The target was phosphoribosylglycinamide formyltransferase from Pseudomonadota.

Target sequence: MRIVVFISGRGSNLRALLEHQENYTICHVISNRHQAAGLSIAQEYRVPTTVISWHDGAKAEAQALTLLNDIKPDLIVLAGFMRVLSADFVTKFSHKIINIHPSLLPLYPGLNTHQRALNDQQIKHGATVHFVDQNLDQGHRISQCHIRIGPEDTAETLAARLLSKEHKLLTTTVDKIATGQIYWQDKHLYYNNQVITQPLVWPEI

Starting minibinder sequence: MTEEEYIEAEAKQYILFARHKGVKTKKELIAFFKELVEDPAFAKIVLGPDPKAREFLKKIFKKAVEIVEKEPN

A model of the two together, with the target as the first chain:
Amino acid sequence: MRIVVFISGRGSNLRALLEHQENYTICHVISNRHQAAGLSIAQEYRVPTTVISWHDGAKAEAQALTLLNDIKPDLIVLAGFMRVLSADFVTKFSHKIINIHPSLLPLYPGLNTHQRALNDQQIKHGATVHFVDQNLDQGHRISQCHIRIGPEDTAETLAARLLSKEHKLLTTTVDKIATGQIYWQDKHLYYNNQVITQPLVWPEI
Amino acid sequence: MTEEEYIEAEAKQYILFARHKGVKTKKELIAFFKELVEDPAFAKIVLGPDPKAREFLKKIFKKAVEIVEKEPN
Repeated sequence: MRIVVFISGRGSNLRALLEHQENYTICHVISNRHQAAGLSIAQEYRVPTTVISWHDGAKAEAQALTLLNDIKPDLIVLAGFMRVLSADFVTKFSHKIINIHPSLLPLYPGLNTHQRALNDQQIKHGATVHFVDQNLDQGHRISQCHIRIGPEDTAETLAARLLSKEHKLLTTTVDKIATGQIYWQDKHLYYNNQVITQPLVWPEI
Repeated sequence: MTEEEYIEAEAKQYILFARHKGVKTKKELIAFFKELVEDPAFAKIVLGPDPKAREFLKKIFKKAVEIVEKEPN
């Protein structure tokens, strides 16, 4: 299974994916920022990288499509990618784009999720892997991991404590897609040939 | 491209991203970006510990507030 990863920043989830390449291969990394630290991580693993400016979204997607048509990836993973993908782009890769989002979706779509959870005095937090469709962070959810919020938590301590669970969630989910345990067919998400209606949660994560 | 032009282009992209994520009204957008300017933890979590990168992102969010404030209602 050949994967392209899109990043904007530090690339900790990219590193986790690169370290866990058993049933999949990361064949390219695309960044909207040439200063993204994740580019150095990709270079450590000798994975080709391309920087595409997203200041003009239509031009950026045209450049990305030219590259993706050459690579022909089986899956695209958005790992901290902070730019809008158009409906036309997402439709061309229907059910081939996944994102990891640092909240228990449908809670806290968008940015700054750790602080928003704290501001609302939530006692639970987590991350979600989901398909990307034309409708925000509201594509079909695949899997989730959970943490508890303690009274002394800050956005930084929540993010740090969630990070290892995000890594395990993303790598496990991608591995299960790569082995065919997770698949989309006939408008349904399947796990081990059974339709799932709630995001998967694995006890070991 | 000048630094100012870069900051403005980035700010416009963050405004589009926020709208796409459901932050839709002028008041909501202004409040959203003002919160990000005043809370540096977001930049640290996303970009890492580099204080120059964090301060540059704050400039982008301040520009986003200015752009949204100038939009017609």

All structures and binding outcomes were computed rather than measured, and reflect how a predictive model judged each variant's interface.

The first mutant changed lysine 21 to isoleucine and aspartate 39 to asparagine, which made for a far worse predicted binder. Binder Lys21 had lain against target Gly110, Leu136 and Asp137, forming a salt bridge with the last, while binder Asp39 only grazed target Asn112 and Gln115. The mutant could not be placed reliably, so neither change could be singled out. The starting design remained the current lead.

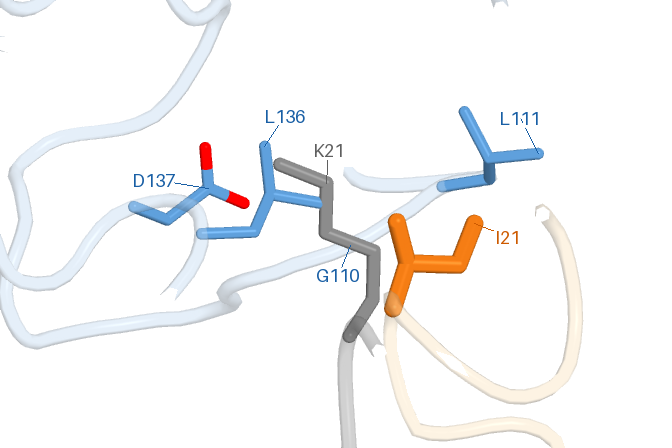
Lysine 21 to isoleucine near target Gly110, Leu111, Leu136 and Asp137, with the old side chain gray, the new one orange and target residues blue. Throughout, dashed lines are the polar contacts of just the one model drawn; the text goes by what most predictions agree on, which may be fewer bonds.

With histidine 20 changed to methionine, the binder was predicted to hold the target more loosely. His20 had rested on target Val84, and the mutant gave no dependable complex. A flexible chain may have been a poor substitute for the polar ring, and the change was dropped.

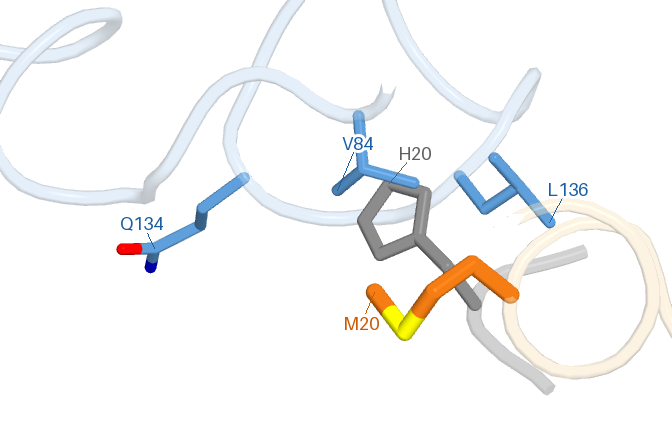
Histidine 20 to methionine near target Val84, Gln134 and Leu136.

Changing lysine 21 to asparagine and phenylalanine 32 to tyrosine signalled a predicted affinity gain. Asn21 gave up the salt bridge and sat against target Pro109 and Gly110. Tyr32 preserved the contact with target Leu111 and added a hydrogen bond to its backbone, which a phenylalanine ring cannot make. Binder Tyr14 also reached target Leu111. Either change could have been responsible, and both entered the current lead.

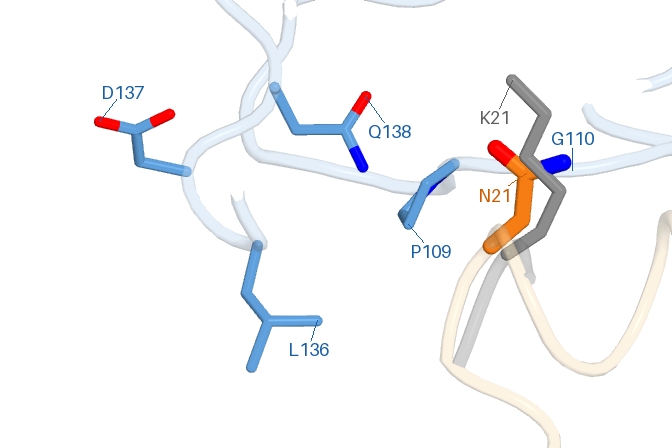
Lysine 21 to asparagine near target Pro109, Gly110, Leu136 and Asp137.

Phenylalanine 42 to serine with glycine 48 to glutamine made for a far worse predicted binder. Phe42 had covered target Leu111 and Asn112, whereas Gly48, in a binder loop, only brushed target Arg10. No reliable complex emerged. Losing the ring or restricting the loop could each have accounted for this.

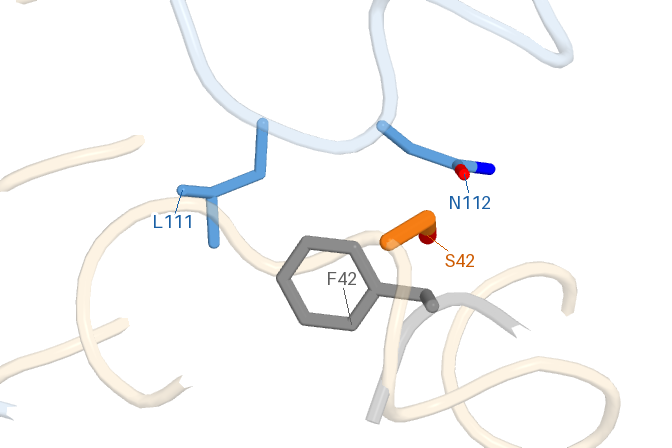
Phenylalanine 42 to serine, overlaid on the earlier design's pose, near target Leu111 and Asn112.

With aspartate 39 to asparagine alone, the binder was predicted to bind more tightly and became the current lead. Asn39 made no persistent target contact, but the binder shifted. Its Tyr6 gained a hydrogen bond to target Gln35, and its Asn21 and Ile45 met target Leu111 and Glu156, respectively. Binder Gln13 lost its hydrogen bond to the target Trp54 backbone, while binder Tyr14 left target Leu111 and binder Phe17 left target Val84. Removing the charge may have helped indirectly. The result also cast suspicion on isoleucine 21 in the first mutant.

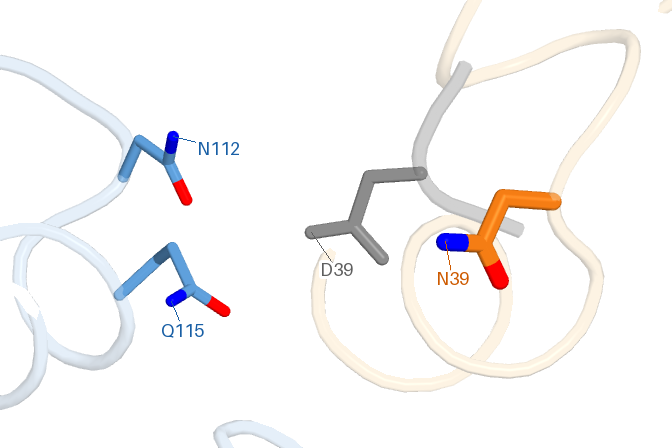
Aspartate 39 to asparagine near target Asn112 and Gln115.

Leucine 16 to lysine with lysine 27 to serine signalled little difference in predicted affinity. Either side chain at position 16 only skimmed target Val84, and position 27 had no lasting target contact before or after. The pair was not kept.

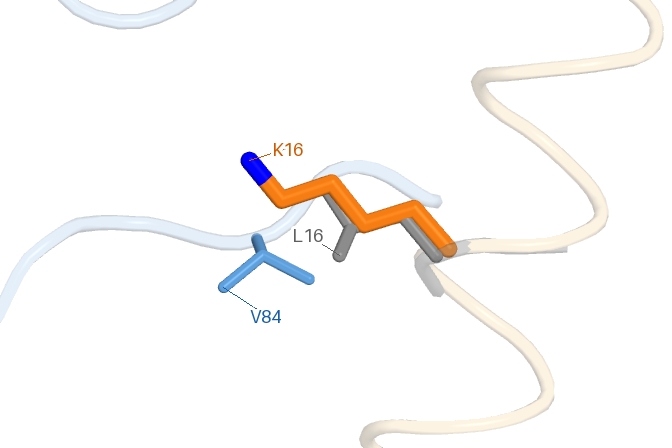
Leucine 16 to lysine near target Val84.

Against the target, alanine 41 to lysine with isoleucine 45 to tyrosine made for a far worse predicted binder. Ala41 had touched target Glu156, and Ile45 had fitted against target Ala155, Glu156 and Ala159. The mutant's placement was uncertain. Both replacements were larger and may have crowded the close approach of the binder's third helix to this target helix.

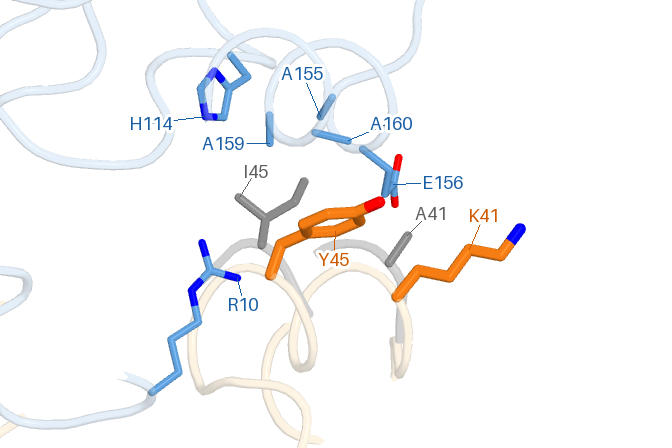
Isoleucine 45 to tyrosine and alanine 41 to lysine near target Arg10, His114, Ala155, Glu156 and Ala159.

With leucine 16 to lysine and arginine 54 to histidine, the binder was predicted to bind far more tightly and became the current lead. Lys16 now lay against target Val84, plausibly through its hydrocarbon stem, while binder position 54 had no stable target contact in either form. Binder Tyr14 regained target Leu111, and binder Phe17 engaged target Val84 and Leu111. The three contacts acquired with Asn39 disappeared. Since Lys16 had brought no gain alongside Ser27, His54 may have contributed indirectly, but neither change was tested alone.

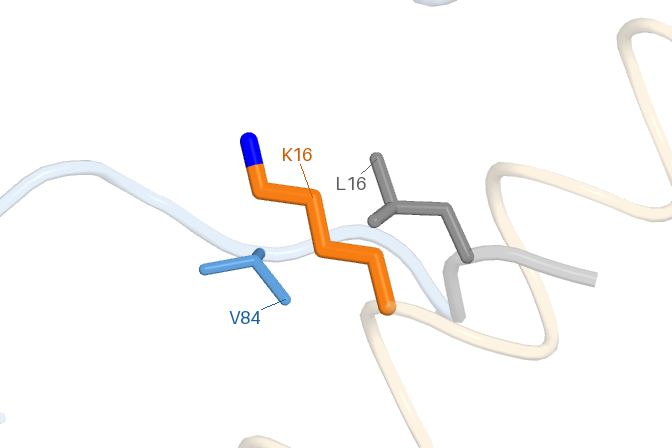
Leucine 16 to lysine beside target Val84.

Asparagine 21 to isoleucine with leucine 36 to asparagine signalled a large loss of predicted affinity. Asn21 had contacted target Pro109 and Gly110, and Leu36 had leaned on target Asn112. No trustworthy arrangement was found. Both mutants carrying Ile21 had now fared badly, suggesting that a branched hydrophobe suited this target loop poorly, although each carried a second change.

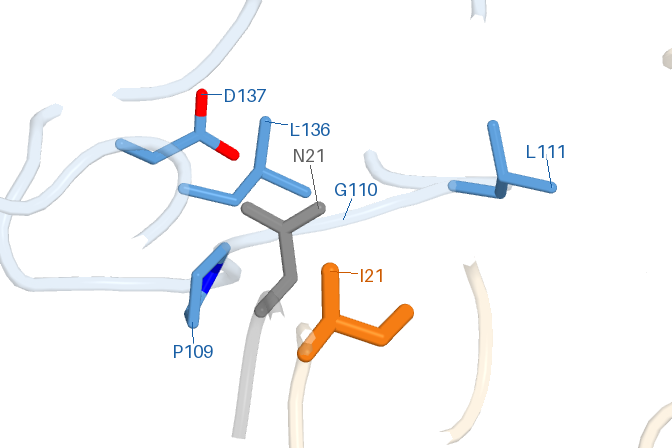
Asparagine 21 to isoleucine near target Pro109, Gly110, Leu111 and Asp137.

Glutamate 35 to methionine made for a far worse predicted binder. Glu35 had hydrogen-bonded to target Asn112 and Asn119, whereas Met35 found no consistent partner. Binder Tyr14 lost target Leu111, and binder Phe17 lost target Val84 and Leu111. New contacts from binder Asn21, Ile45 and Leu57 apparently did not compensate. This mutant alone could not distinguish the missing bonds from the wider rearrangement as the cause.

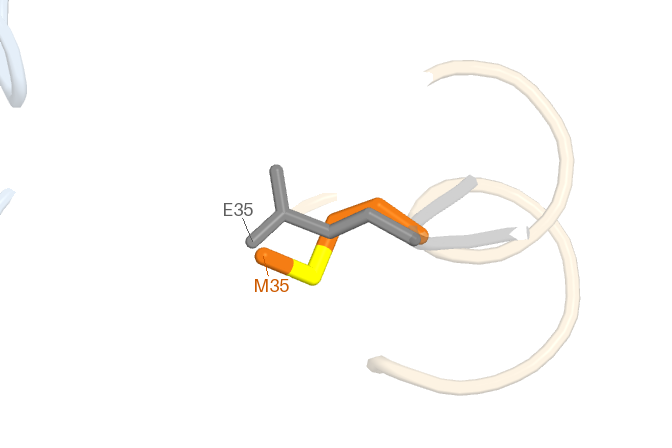
Glutamate 35 to methionine, with the old binder overlaid on the new pose and no target residue close enough to draw.

With glutamate 10 to aspartate and phenylalanine 42 to tyrosine, modelled binding was far looser. Asp10 retained the hydrogen bond to target His55 and the salt bridge with target Arg83, and Tyr42 still covered target Leu111 and Asn112, so the direct contacts did not explain the loss. Elsewhere, binder Ile45 and Phe61 gained contacts, but binder Tyr14 left target Met82 and binder Glu35 lost its bond to target Asn119.

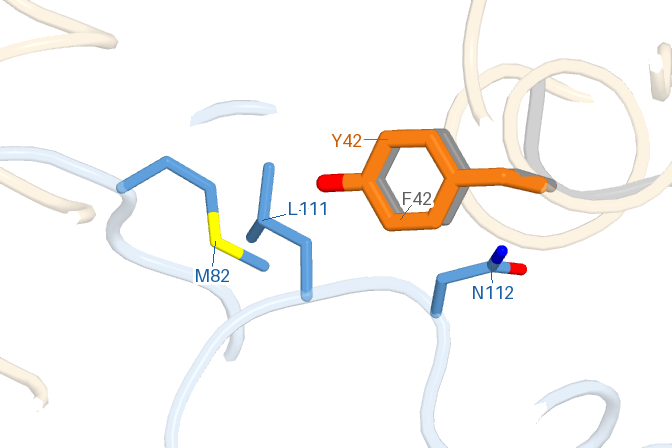
Phenylalanine 42 to tyrosine near target Met82, Leu111 and Asn112.

Glutamate 10 to serine with tyrosine 14 to aspartate pointed to a large drop in computed affinity. Ser10 kept a hydrogen bond to target His55 but lost the salt bridge with target Arg83. Asp14 paired with target Arg33 and Arg83, replacing the ring's packing against target Met82, Arg83 and Leu111. Binder Phe17 also lost target Val84 and Leu111. The new salt bridges seemingly could not repay what the two changes removed.

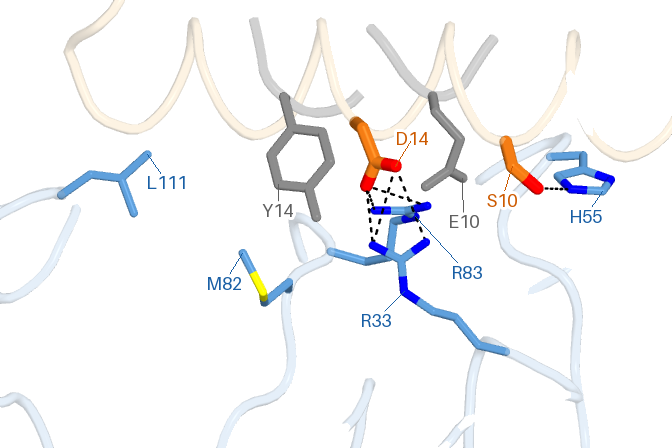
Tyrosine 14 to aspartate and glutamate 10 to serine near target Arg33, His55, Met82, Arg83 and Leu111.

Glutamate 35 to alanine left predicted binding essentially unchanged and was not adopted. Ala35 made only glancing contact with target Asn112 and lacked both hydrogen bonds. Those bonds therefore appeared dispensable, and the methionine penalty more likely arose from that side chain and the accompanying rearrangement.

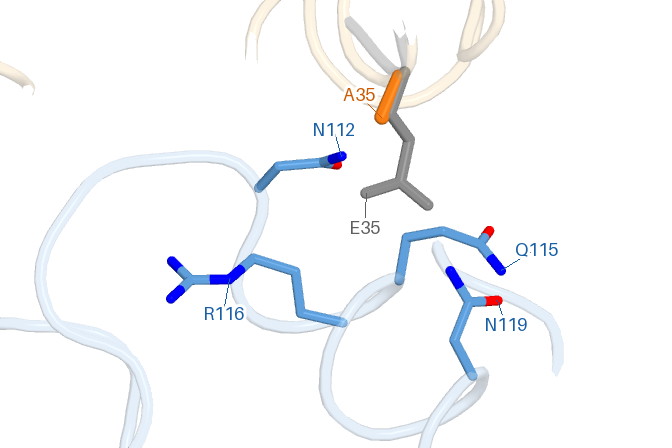
Glutamate 35 to alanine near target Asn112, Gln115, Arg116 and Asn119.

With methionine 1 changed to serine, the binder was expected to bind more loosely. Met1 had only brushed target His55, and Ser1 held no regular contact, a difference too small to explain the result. However, binder Tyr14 and Phe17 lost the same contacts as in the Met35 mutant, suggesting a similar reseating.

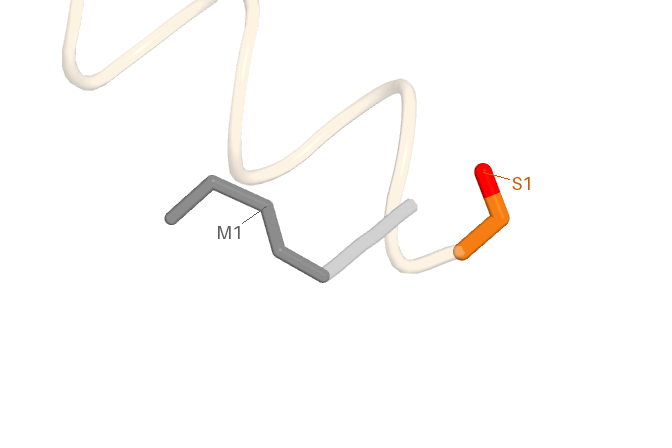
Methionine 1 to serine, with the old binder overlaid on the new pose and no target residue within drawing range.

Phenylalanine 17 to valine with phenylalanine 42 to serine signalled a large predicted affinity loss. Phe17 had spanned target Met82, Arg83, Val84 and Leu111, and Phe42 had met target Leu111 and Asn112. The mutant could not be positioned with confidence, plausibly because the smaller residues left this largely nonpolar patch uncovered.

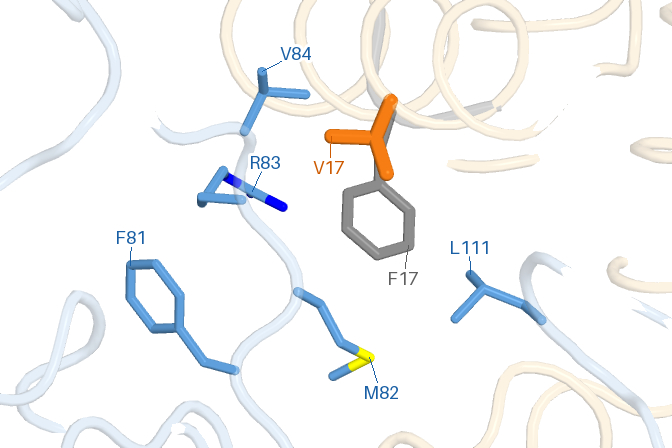
Phenylalanine 17 to valine, overlaid on the earlier design's pose, near target Met82, Arg83, Val84 and Leu111.

Phenylalanine 42 to tyrosine alone made for a far worse predicted binder. The ring stayed on target Leu111 and Asn112, and binder Ile45 gained target Glu156, but binder Tyr14 lost target Met82 and Arg83. The added hydroxyl may have been poorly accommodated and disturbed neighbouring packing. This change was enough to account for the earlier loss alongside Asp10, leaving that residue's own effect unresolved.

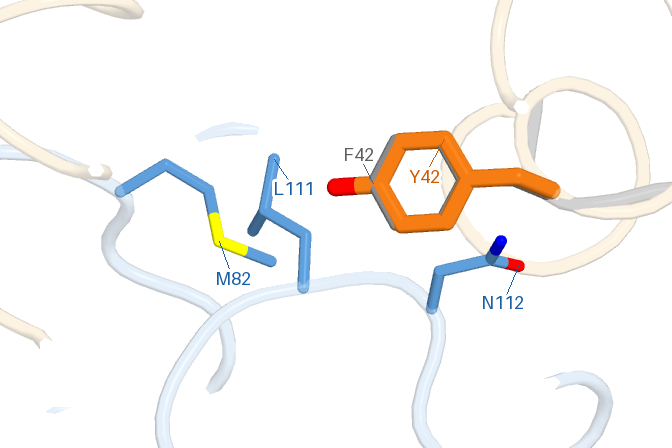
Phenylalanine 42 to tyrosine beside target Met82, Leu111 and Asn112.

With phenylalanine 17 to arginine and alanine 41 to histidine, predicted binding was far looser, and no credible complex was obtained. Arg17 put a charge where the ring had met target Met82, Val84 and Leu111, while His41 added bulk beside target Glu156. Either could have disrupted the fit.

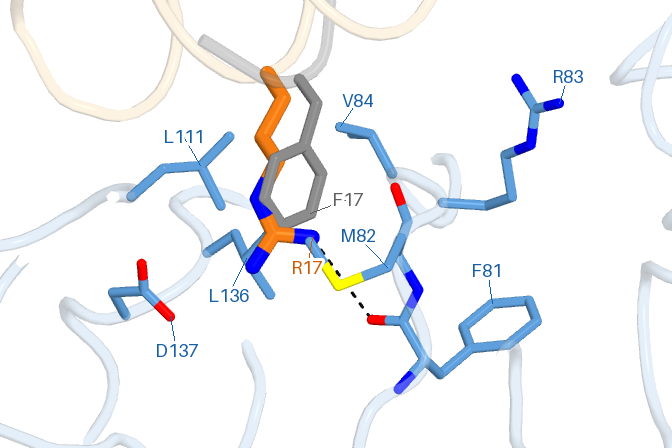
Phenylalanine 17 to arginine near target Met82, Arg83, Val84 and Leu111.

The best design overall was the eighth mutant, which had a confidently modelled interface and was predicted to bind far better than the start. It carried leucine 16 to lysine, lysine 21 to asparagine, phenylalanine 32 to tyrosine, aspartate 39 to asparagine and arginine 54 to histidine.

Final sequence: MTEEEYIEAEAKQYIKFARHNGVKTKKELIAYFKELVENPAFAKIVLGPDPKAHEFLKKIFKKAVEIVEKEPN

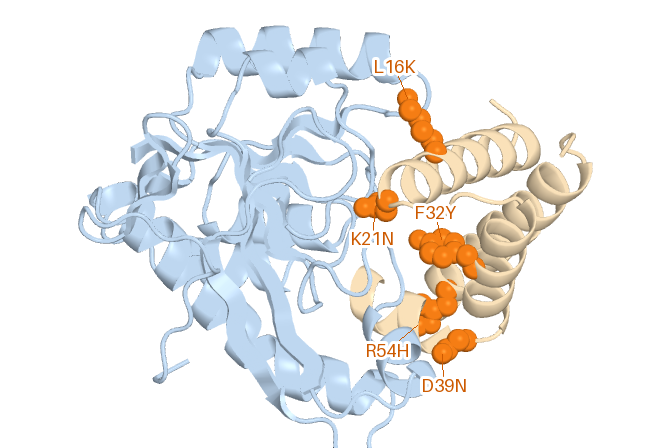
The whole final complex, with the target pale blue, the binder pale orange and the side chains that differ from the start as orange spheres.

The predictions favored an aromatic core of binder Tyr14, Phe17 and Phe42 over the target patch formed by Met82, Arg83, Val84, Leu111 and Asn112. Around it, polar binder Glu10 and Gln13 engaged target His55 and Arg83, and binder Lys16 and His20 flanked target Val84. On the binder's third helix, small Ala41 and aliphatic Ile45 fitted against the target helix bearing Glu156 and Ala159, while the backbone of binder Ile45 and Val46 hydrogen-bonded to target Arg10. Neutral asparagine was preferred to aspartate at binder position 39. Two other gains were supported only as pairs: binder Asn21 with Tyr32, which bonded to the target Leu111 backbone, and binder Lys16 with His54.

The predictions disfavored tyrosine at binder position 42, methionine at 20 or 35, and serine at 1, although alanine was tolerated at 35. Paired changes also argued, less directly, against isoleucine at 21, larger residues at 41 and 45, and small or charged replacements for the core rings. Preserving the aromatic packing generally appeared to matter more than adding salt bridges or retaining the hydrogen bonds of binder Glu35.